# Shaping a minibinder for a Vibrionaceae HEPN domain protein

The surface our binder covers is mostly helical, a patch of hydrophobic side chains flanked by acidic residues and lysines. It belongs to a RiboL-PSP-HEPN domain-containing protein from Vibrionaceae, and the binder is a 71-residue protein with three helices.

Target sequence: MNNPFELAVILDEDISAVAKAMEESKPRSSALDRSYVRTVFSALEGVLFALRQEIIQADNFGTEFMPKERAFILEKKYNQRTNTVTKHTFRPSIRESICTNTGYYARSKGLKDFRFPETSGWDDMKKAITIRNRITHPKSIEQITITNEELEVILRAKKWFTTEVMAQYK

Starting binder: MFTKEEWAKYFELAEKVLEKLKEKLRKSKSSKQKFKIAIIFFEASSSIEDIKKGITLEEVEKEFEELLEEV

Co-folded model of the target and the binder:
Amino acid sequence: MNNPFELAVILDEDISAVAKAMEESKPRSSALDRSYVRTVFSALEGVLFALRQEIIQADNFGTEFMPKERAFILEKKYNQRTNTVTKHTFRPSIRESICTNTGYYARSKGLKDFRFPETSGWDDMKKAITIRNRITHPKSIEQITITNEELEVILRAKKWFTTEVMAQYK
Amino acid sequence: MFTKEEWAKYFELAEKVLEKLKEKLRKSKSSKQKFKIAIIFFEASSSIEDIKKGITLEEVEKEFEELLEEV
């Protein structure tokens, strides 16, 4: 069964596997720290993909979303001159996807009470994205080292997305 | 801070809870129900953050029981 939420759950389960390895690896492993960050974002991207697939498959996709919004959800370029979705791929940043596709999903499901939570947890998520980008495109050894404080940012960001964003969809 | 034995017990418990939630997700009838179970799964897997804030193993066990009751 190829349900996008089942995929998202499998990716999230990888986080637990890495966390277990980190606790078993004393002293602390820099490689496992980086794996933890990458695995958290892999799972987050899996959830965002699932949200987009649910929006695309909804009966109201063509009527509740303007062409520019559909282009964003489909990850396609929008032609402003013709007001059309083009065939050319355009992938929004993960930050844009988090703050935009979550609200689009709520609109798709008629969840009128949804509010994107611009709390301290969102600040933590923005910091988490910076940490992930740094370790993905490093320019020095120092940049691939993750501090204890930075791991706590990643943990708080994951908790925020689950308990303040996704819990609103229950 | 959890001892080595407390961490081992936590991961054993978490694996059991998460496996049970995966089974319920696989068996659910609708996309809406699957999504609700997935969110509960993510809440359970995020319990590590609560441990870092100082919650006890006993409190984690209670949280897991409550999450399973939501399904």

Every structure and outcome here is computed from a predicted interface rather than measured. Each trial changes binder residues in the incumbent, the best design so far, and is compared with it.

## Trial 1: L18→T, S31→F and E49→R

Q: Assume L18→T, S31→F and E49→R are introduced. Is binding predicted to drop?

A: Yes, it is predicted to drop sharply. Originally, binder L18 grazes target S16, S31 hydrogen-bonds to target E54, and E49 rests against target L155, R156 and K159. Arginine might be repelled by those basic neighbours, but the variant cannot be placed reliably, so its contacts offer no explanation. The starting design stays.

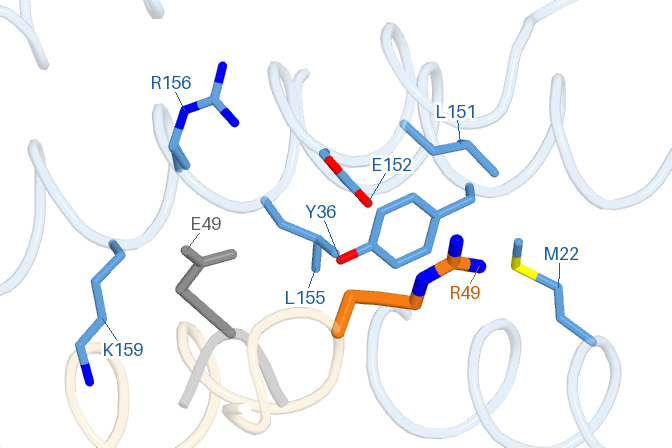
E49→R near target L155, R156 and K159, with the variant overlaid on the earlier pose, the old side chain gray, the new one orange and target residues blue. Here and below, any dashes link polar atoms that lie close in one sampled model; the text counts only contacts that most of the models share.

## Trial 2: F11→M

Q: How would you describe the impact of F11→M on binding?

A: Strongly negative, the prediction says, and the change is discarded. On helix 1, binder F11 lies against target A19, K20 and E23. Methionine finds no lasting contact, and the links from binder W7 to target E23 and binder E15 to target K20 break. The ring probably steadies this end of the helix.

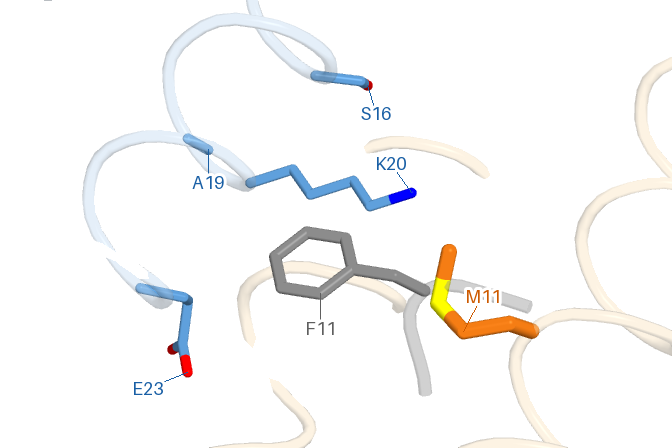
F11→M beside target S16, A19, K20 and E23.

## Trial 3: K22→E, I40→S and E49→M

Q: Can K22→E, I40→S and E49→M be regarded as beneficial for engaging the target?

A: No, they are predicted to be highly detrimental, so the incumbent stays. Binder K22 forms a salt bridge with target E13, and glutamate replaces that attraction with like charges. Binder S40 loses isoleucine's faint touch on target K170, while M49 keeps target L155 and R156 but leaves K159. Charge reversal is a plausible culprit, though it is not tested alone.

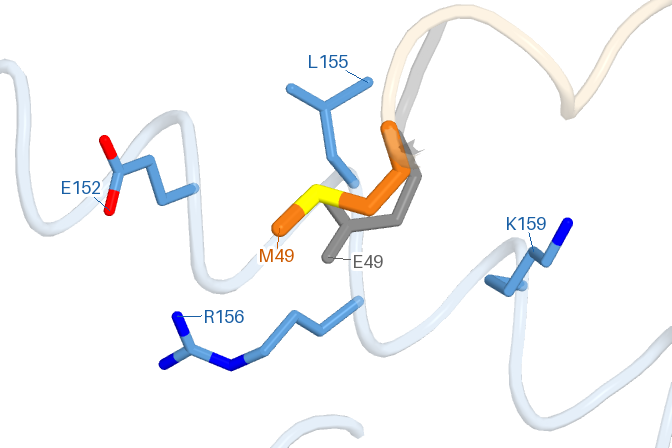
E49→M beside target E152, L155, R156 and K159.

## Trial 4: I39→Q, F42→M and I48→A

Q: How do I39→Q, F42→M and I48→A alter the way the binder recognises the target?

A: Predicted recognition worsens, and none is kept. All three sit on helix 2. Binder residue 39 loses target Y169, residue 42 loses target T162, and residue 48 no longer brushes target A19 and L155. Thinner hydrophobic packing may explain the decline.

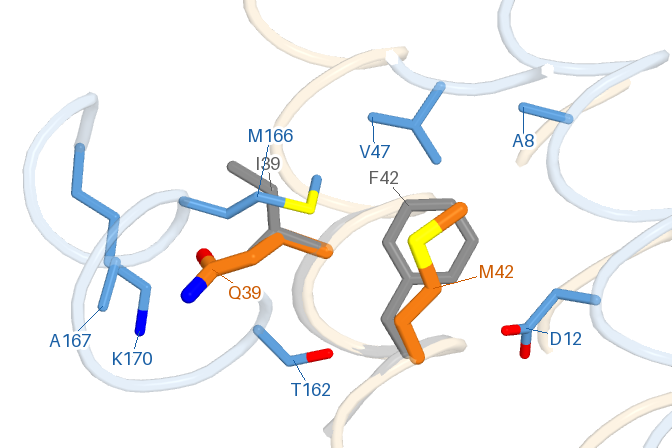
F42→M and I39→Q among target A8, D12, V47, T162, M166 and K170.

## Trial 5: F11→W, A38→Y and F42→Y

Q: In the computational model, do F11→W, A38→Y and F42→Y tighten or loosen the complex?

A: They loosen the modelled complex and are dropped. Binder A38 only skims target F5 and V9, whereas Y38 spreads across target A8, V9, V47 and M166 and hydrogen-bonds to D12. That is largely binder F42's former site, and Y42 instead meets target D12, K158 and T162, suggesting competition for space. Meanwhile, binder W11 retains only target K20.

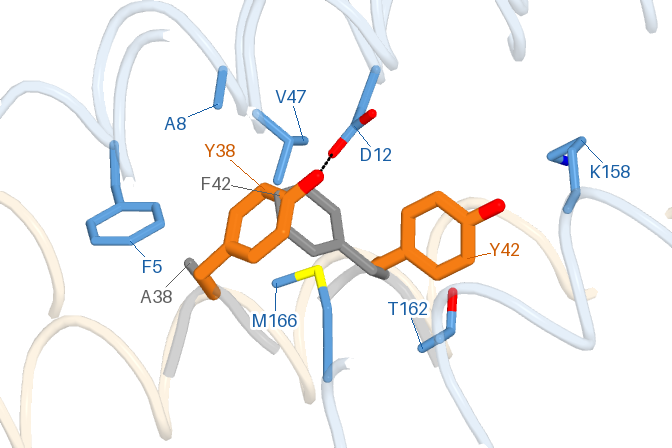
F42→Y and A38→Y among target F5, A8, D12, V47, K158, T162 and M166.

## Trial 6: I39→D

Q: Does binding survive I39→D intact?

A: Yes, predicted binding is about level. Binder I39 leans on target M166, Y169 and K170, and aspartate exchanges that packing for a salt bridge with K170. The new attraction seems to offset the loss. With no clear gain, the incumbent stays.

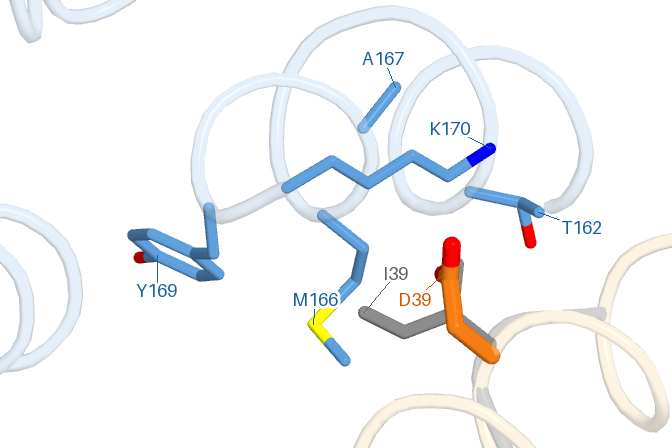
I39→D near target M166, Y169 and K170.

## Trial 7: S46→D

Q: Assume S46→D is introduced. Is binding predicted to drop?

A: No, it is predicted to rise. On helix 2, binder S46 hydrogen-bonds to target K158 and T162. Aspartate keeps the T162 bond, forms a salt bridge with K158 and reaches target K159. A negative charge beside these lysines probably outweighs the lost hydrogen bond from binder S45 to target K158. This variant becomes the incumbent.

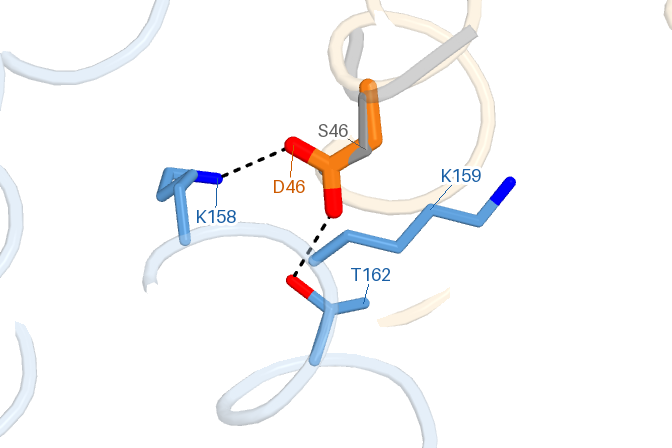
S46→D beside target K158, K159 and T162.

## Trial 8: W7→R

Q: How would you describe the impact of W7→R on binding?

A: Severely negative in the prediction, so tryptophan stays. Early in helix 1, binder W7 both lies against target E23 and hydrogen-bonds to it. Arginine offers a salt bridge instead, but binder F11 loses target A19 and binder F42 loses target T162. Charge pairing apparently cannot replace the support of a broad, rigid ring.

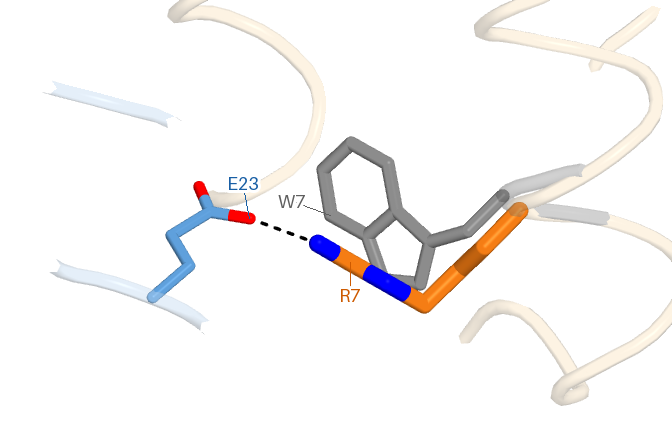
W7→R beside target E23, with the old binder overlaid on the new pose.

## Trial 9: F35→W, E49→D and E70→H

Q: Can F35→W, E49→D and E70→H be considered helpful for engaging the target?

A: No, they are predicted to do substantial harm and are discarded. On helix 2, binder W35 gains target V47, A50 and a hydrogen bond to Y105, but loses Y169. The shorter binder D49 reaches only target L155, and on helix 3, H70 forfeits the salt bridge to target K170. Any of these could contribute.

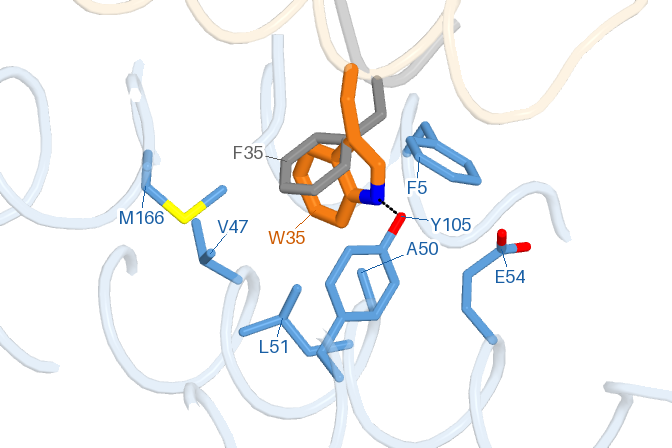
F35→W among target F5, V47, A50, L51, Y105 and M166.

## Trial 10: F35→L

Q: How does F35→L alter the way the binder recognises the target?

A: Predicted recognition is essentially unchanged. Leucine keeps target F5, Y105 and Y169 while giving up L51 and M166, so a smaller hydrophobic side chain appears sufficient here. The incumbent stays.

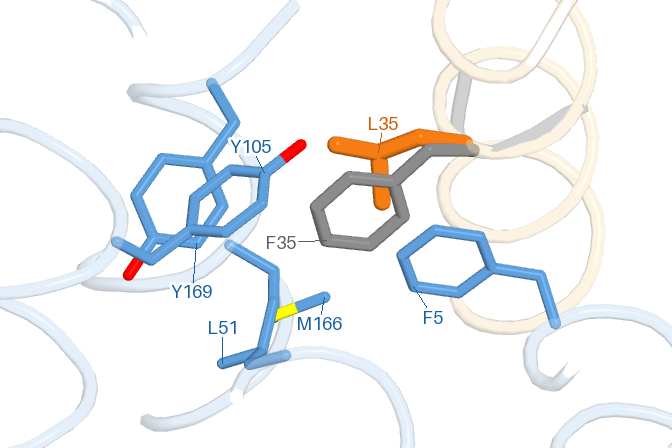
F35→L among target F5, L51, Y105, M166 and Y169.

## Trial 11: E49→L

Q: In the computational model, does E49→L tighten or loosen the complex?

A: Neither; modelled binding is about the same, and the change is not kept. Binder E49 lies along target L155, R156 and K159, whereas leucine settles against target I15, L155 and K158. Salt bridges from binder K52 to target E23 and binder E70 to target K170 disappear, perhaps cancelling the hydrophobic gain.

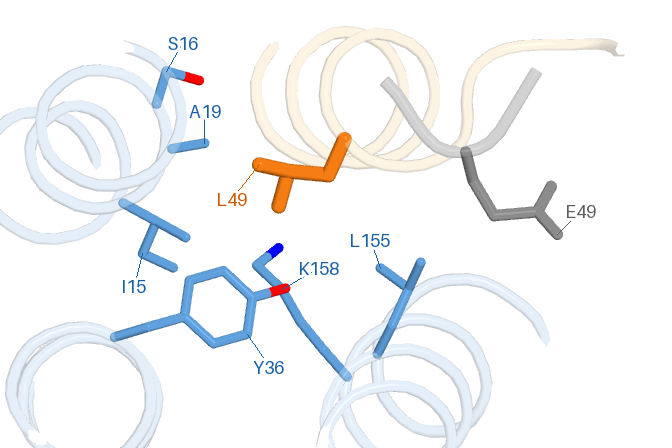
E49→L near target I15, L155 and K158, with the old binder overlaid on the new pose.

## Trial 12: W7→N, L25→R and F41→N

Q: Does binding survive W7→N, L25→R and F41→N intact?

A: No, it is predicted to weaken greatly, and the incumbent stays. Binder N7 scarcely reaches target E23. Binder F41 covers target V9, D12 and E13, but asparagine retains only V9. Binder R25 turns leucine's packing against target E6 into a salt bridge, which seemingly cannot compensate for removing both rings.

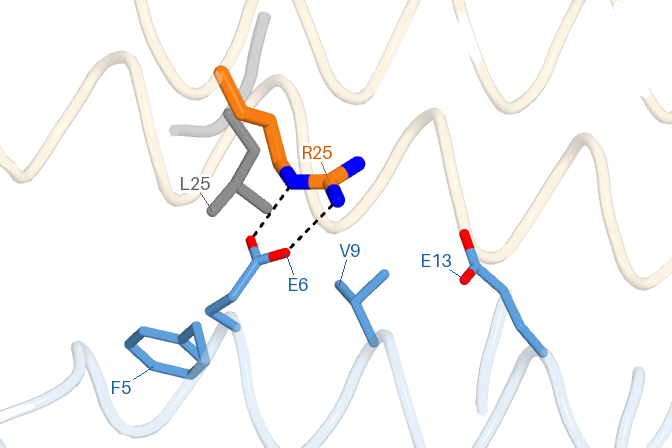
L25→R beside target F5, E6, V9 and E13.

## Trial 13: L18→Y, K22→R and F42→V

Q: Assume L18→Y, K22→R and F42→V are introduced. Is binding predicted to drop?

A: Yes, the predicted drop is steep, so none is kept. Binder Y18 newly reaches target E13 and S16, while R22 keeps the salt bridge to target E13 without lysine's packing. Binder V42 holds target T162 and M166 but abandons A8, V9, D12 and V47. Underfilling that pocket is a likely cause, though not an isolated one.

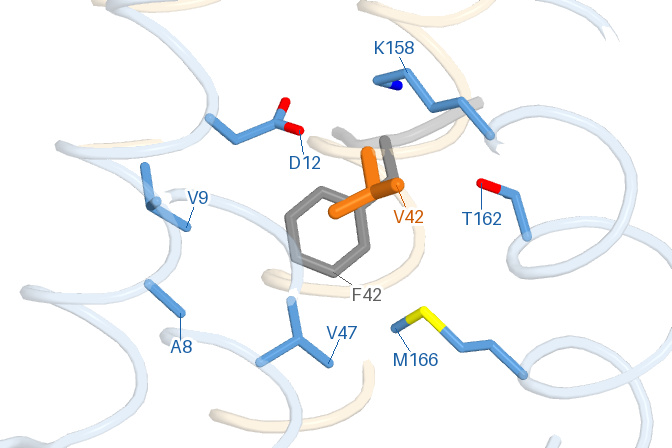
F42→V among target A8, V9, D12, V47, T162 and M166.

## Trial 14: L18→F, K34→Q and F35→L

Q: How would you describe the impact of L18→F, K34→Q and F35→L on binding?

A: Positive, according to the prediction, and all three enter the incumbent. Binder L18 has no stable partner, whereas F18 reaches from helix 1 to target E13 and S16. Binder Q34 keeps target N3 but loses a salt bridge to target E6, and L35 again holds target F5, Y105 and Y169. Since F35→L alone is neutral, the ring at 18 is an appealing explanation, but its effect cannot be separated from its companions'.

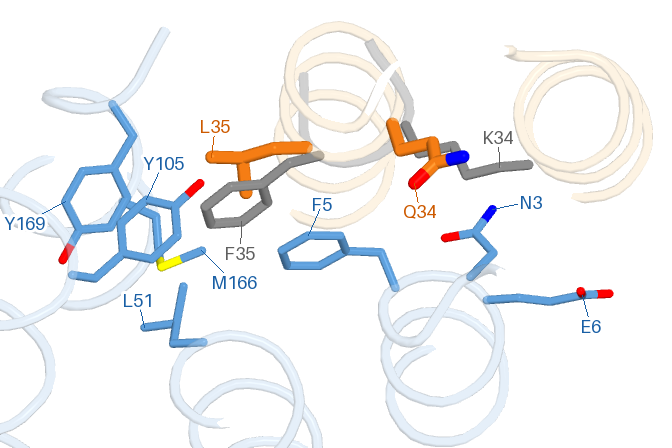
F35→L and K34→Q among target N3, F5, E6, L51, Y105, M166 and Y169.

## Trial 15: E61→K

Q: Can E61→K be regarded as beneficial for engaging the target?

A: No, it is predicted to be inconsequential and is not kept. Binder residue 61 sits on helix 3 and makes no persistent target contact with either charge, which probably explains the indifference.

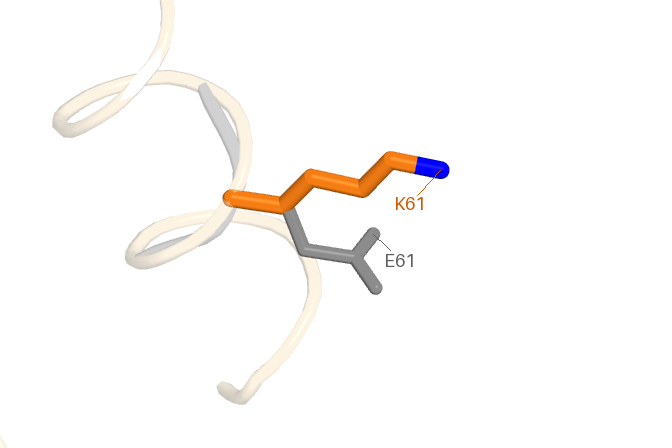
E61→K, with no target residue near enough to draw.

## Trial 16: L25→F, A38→L and F42→Y

Q: How do L25→F, A38→L and F42→Y alter the way the binder recognises the target?

A: Predicted recognition worsens, so the incumbent stays. Binder F25 adds target N3 and F5, but neighbouring binder R26 loses its salt bridge to target E6. Binder residue 38 moves from target F5 to A8 and V9, while Y42 loses target A8, V9 and V47. As in trial 5, a larger residue 38 combined with tyrosine at 42 may disturb the pocket's packing.

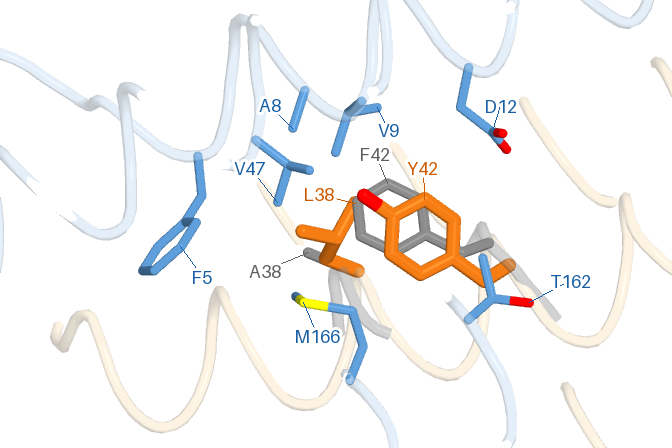
F42→Y and A38→L among target F5, A8, V9, D12, V47, T162 and M166.

## Trial 17: I39→V

Q: In the computational model, does I39→V tighten or loosen the complex?

A: Neither; the modelled complex is about as tight as before. Valine preserves isoleucine's contacts with target M166 and K170, so the extra carbon seems dispensable. The incumbent stays.

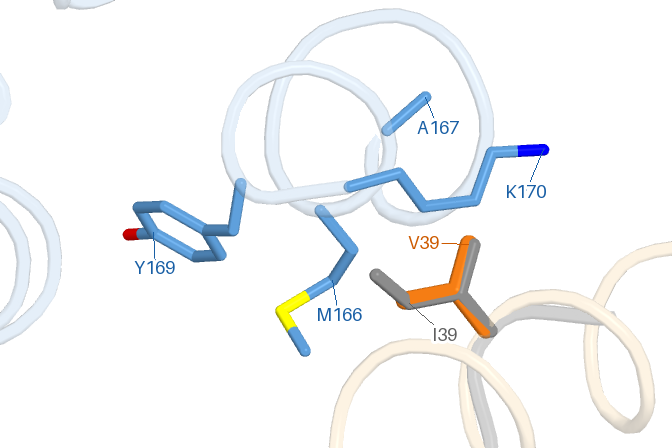
I39→V beside target M166, A167, Y169 and K170.

## The resulting design

The best design is the incumbent from trial 14, carrying L18→F, K34→Q, F35→L and S46→D. Its interface is predicted with confidence, and its computed binding is far better than the starting design's.

Final binder: MFTKEEWAKYFELAEKVFEKLKEKLRKSKSSKQQLKIAIIFFEASDSIEDIKKGITLEEVEKEFEELLEEV

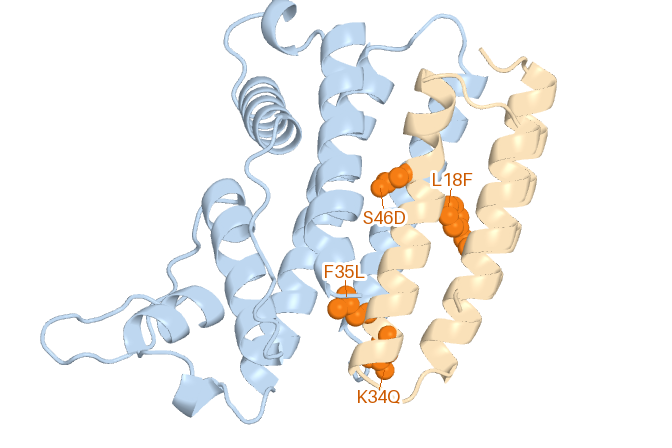
The final complex, with the target pale blue, the binder pale orange and side chains that differ from the start as orange spheres.

## What this target wants

The predictions favor phenylalanine at binder position 42, against target A8, V9, D12, V47 and T162, with a small alanine nearby at 38. Every variant replacing F42 fares worse, although each also carries other changes. They also favor aromatic rings along helix 1. Single changes support binder W7 and F11, around target A19, K20 and E23. Evidence for binder F18, and for F41 on helix 2, comes only from combined changes.

Around this core, the predictions favor complementary charge. The clearest case is aspartate at binder 46, beside target K158 and K159. The best design also keeps binder K22 opposite target E13, and binder E43 and E70 opposite target K170. There is freedom elsewhere in the binder: 35 accepts leucine or phenylalanine, 39 accepts valine or aspartate, 49 accepts leucine, and 61 takes either charge.

The predictions argue against replacing the rings at binder 7 and 11 with flexible side chains, even when a salt bridge results. More tentatively, they disfavor an acid at 22, a smaller residue at 42, and a bulky 38 paired with tyrosine at 42.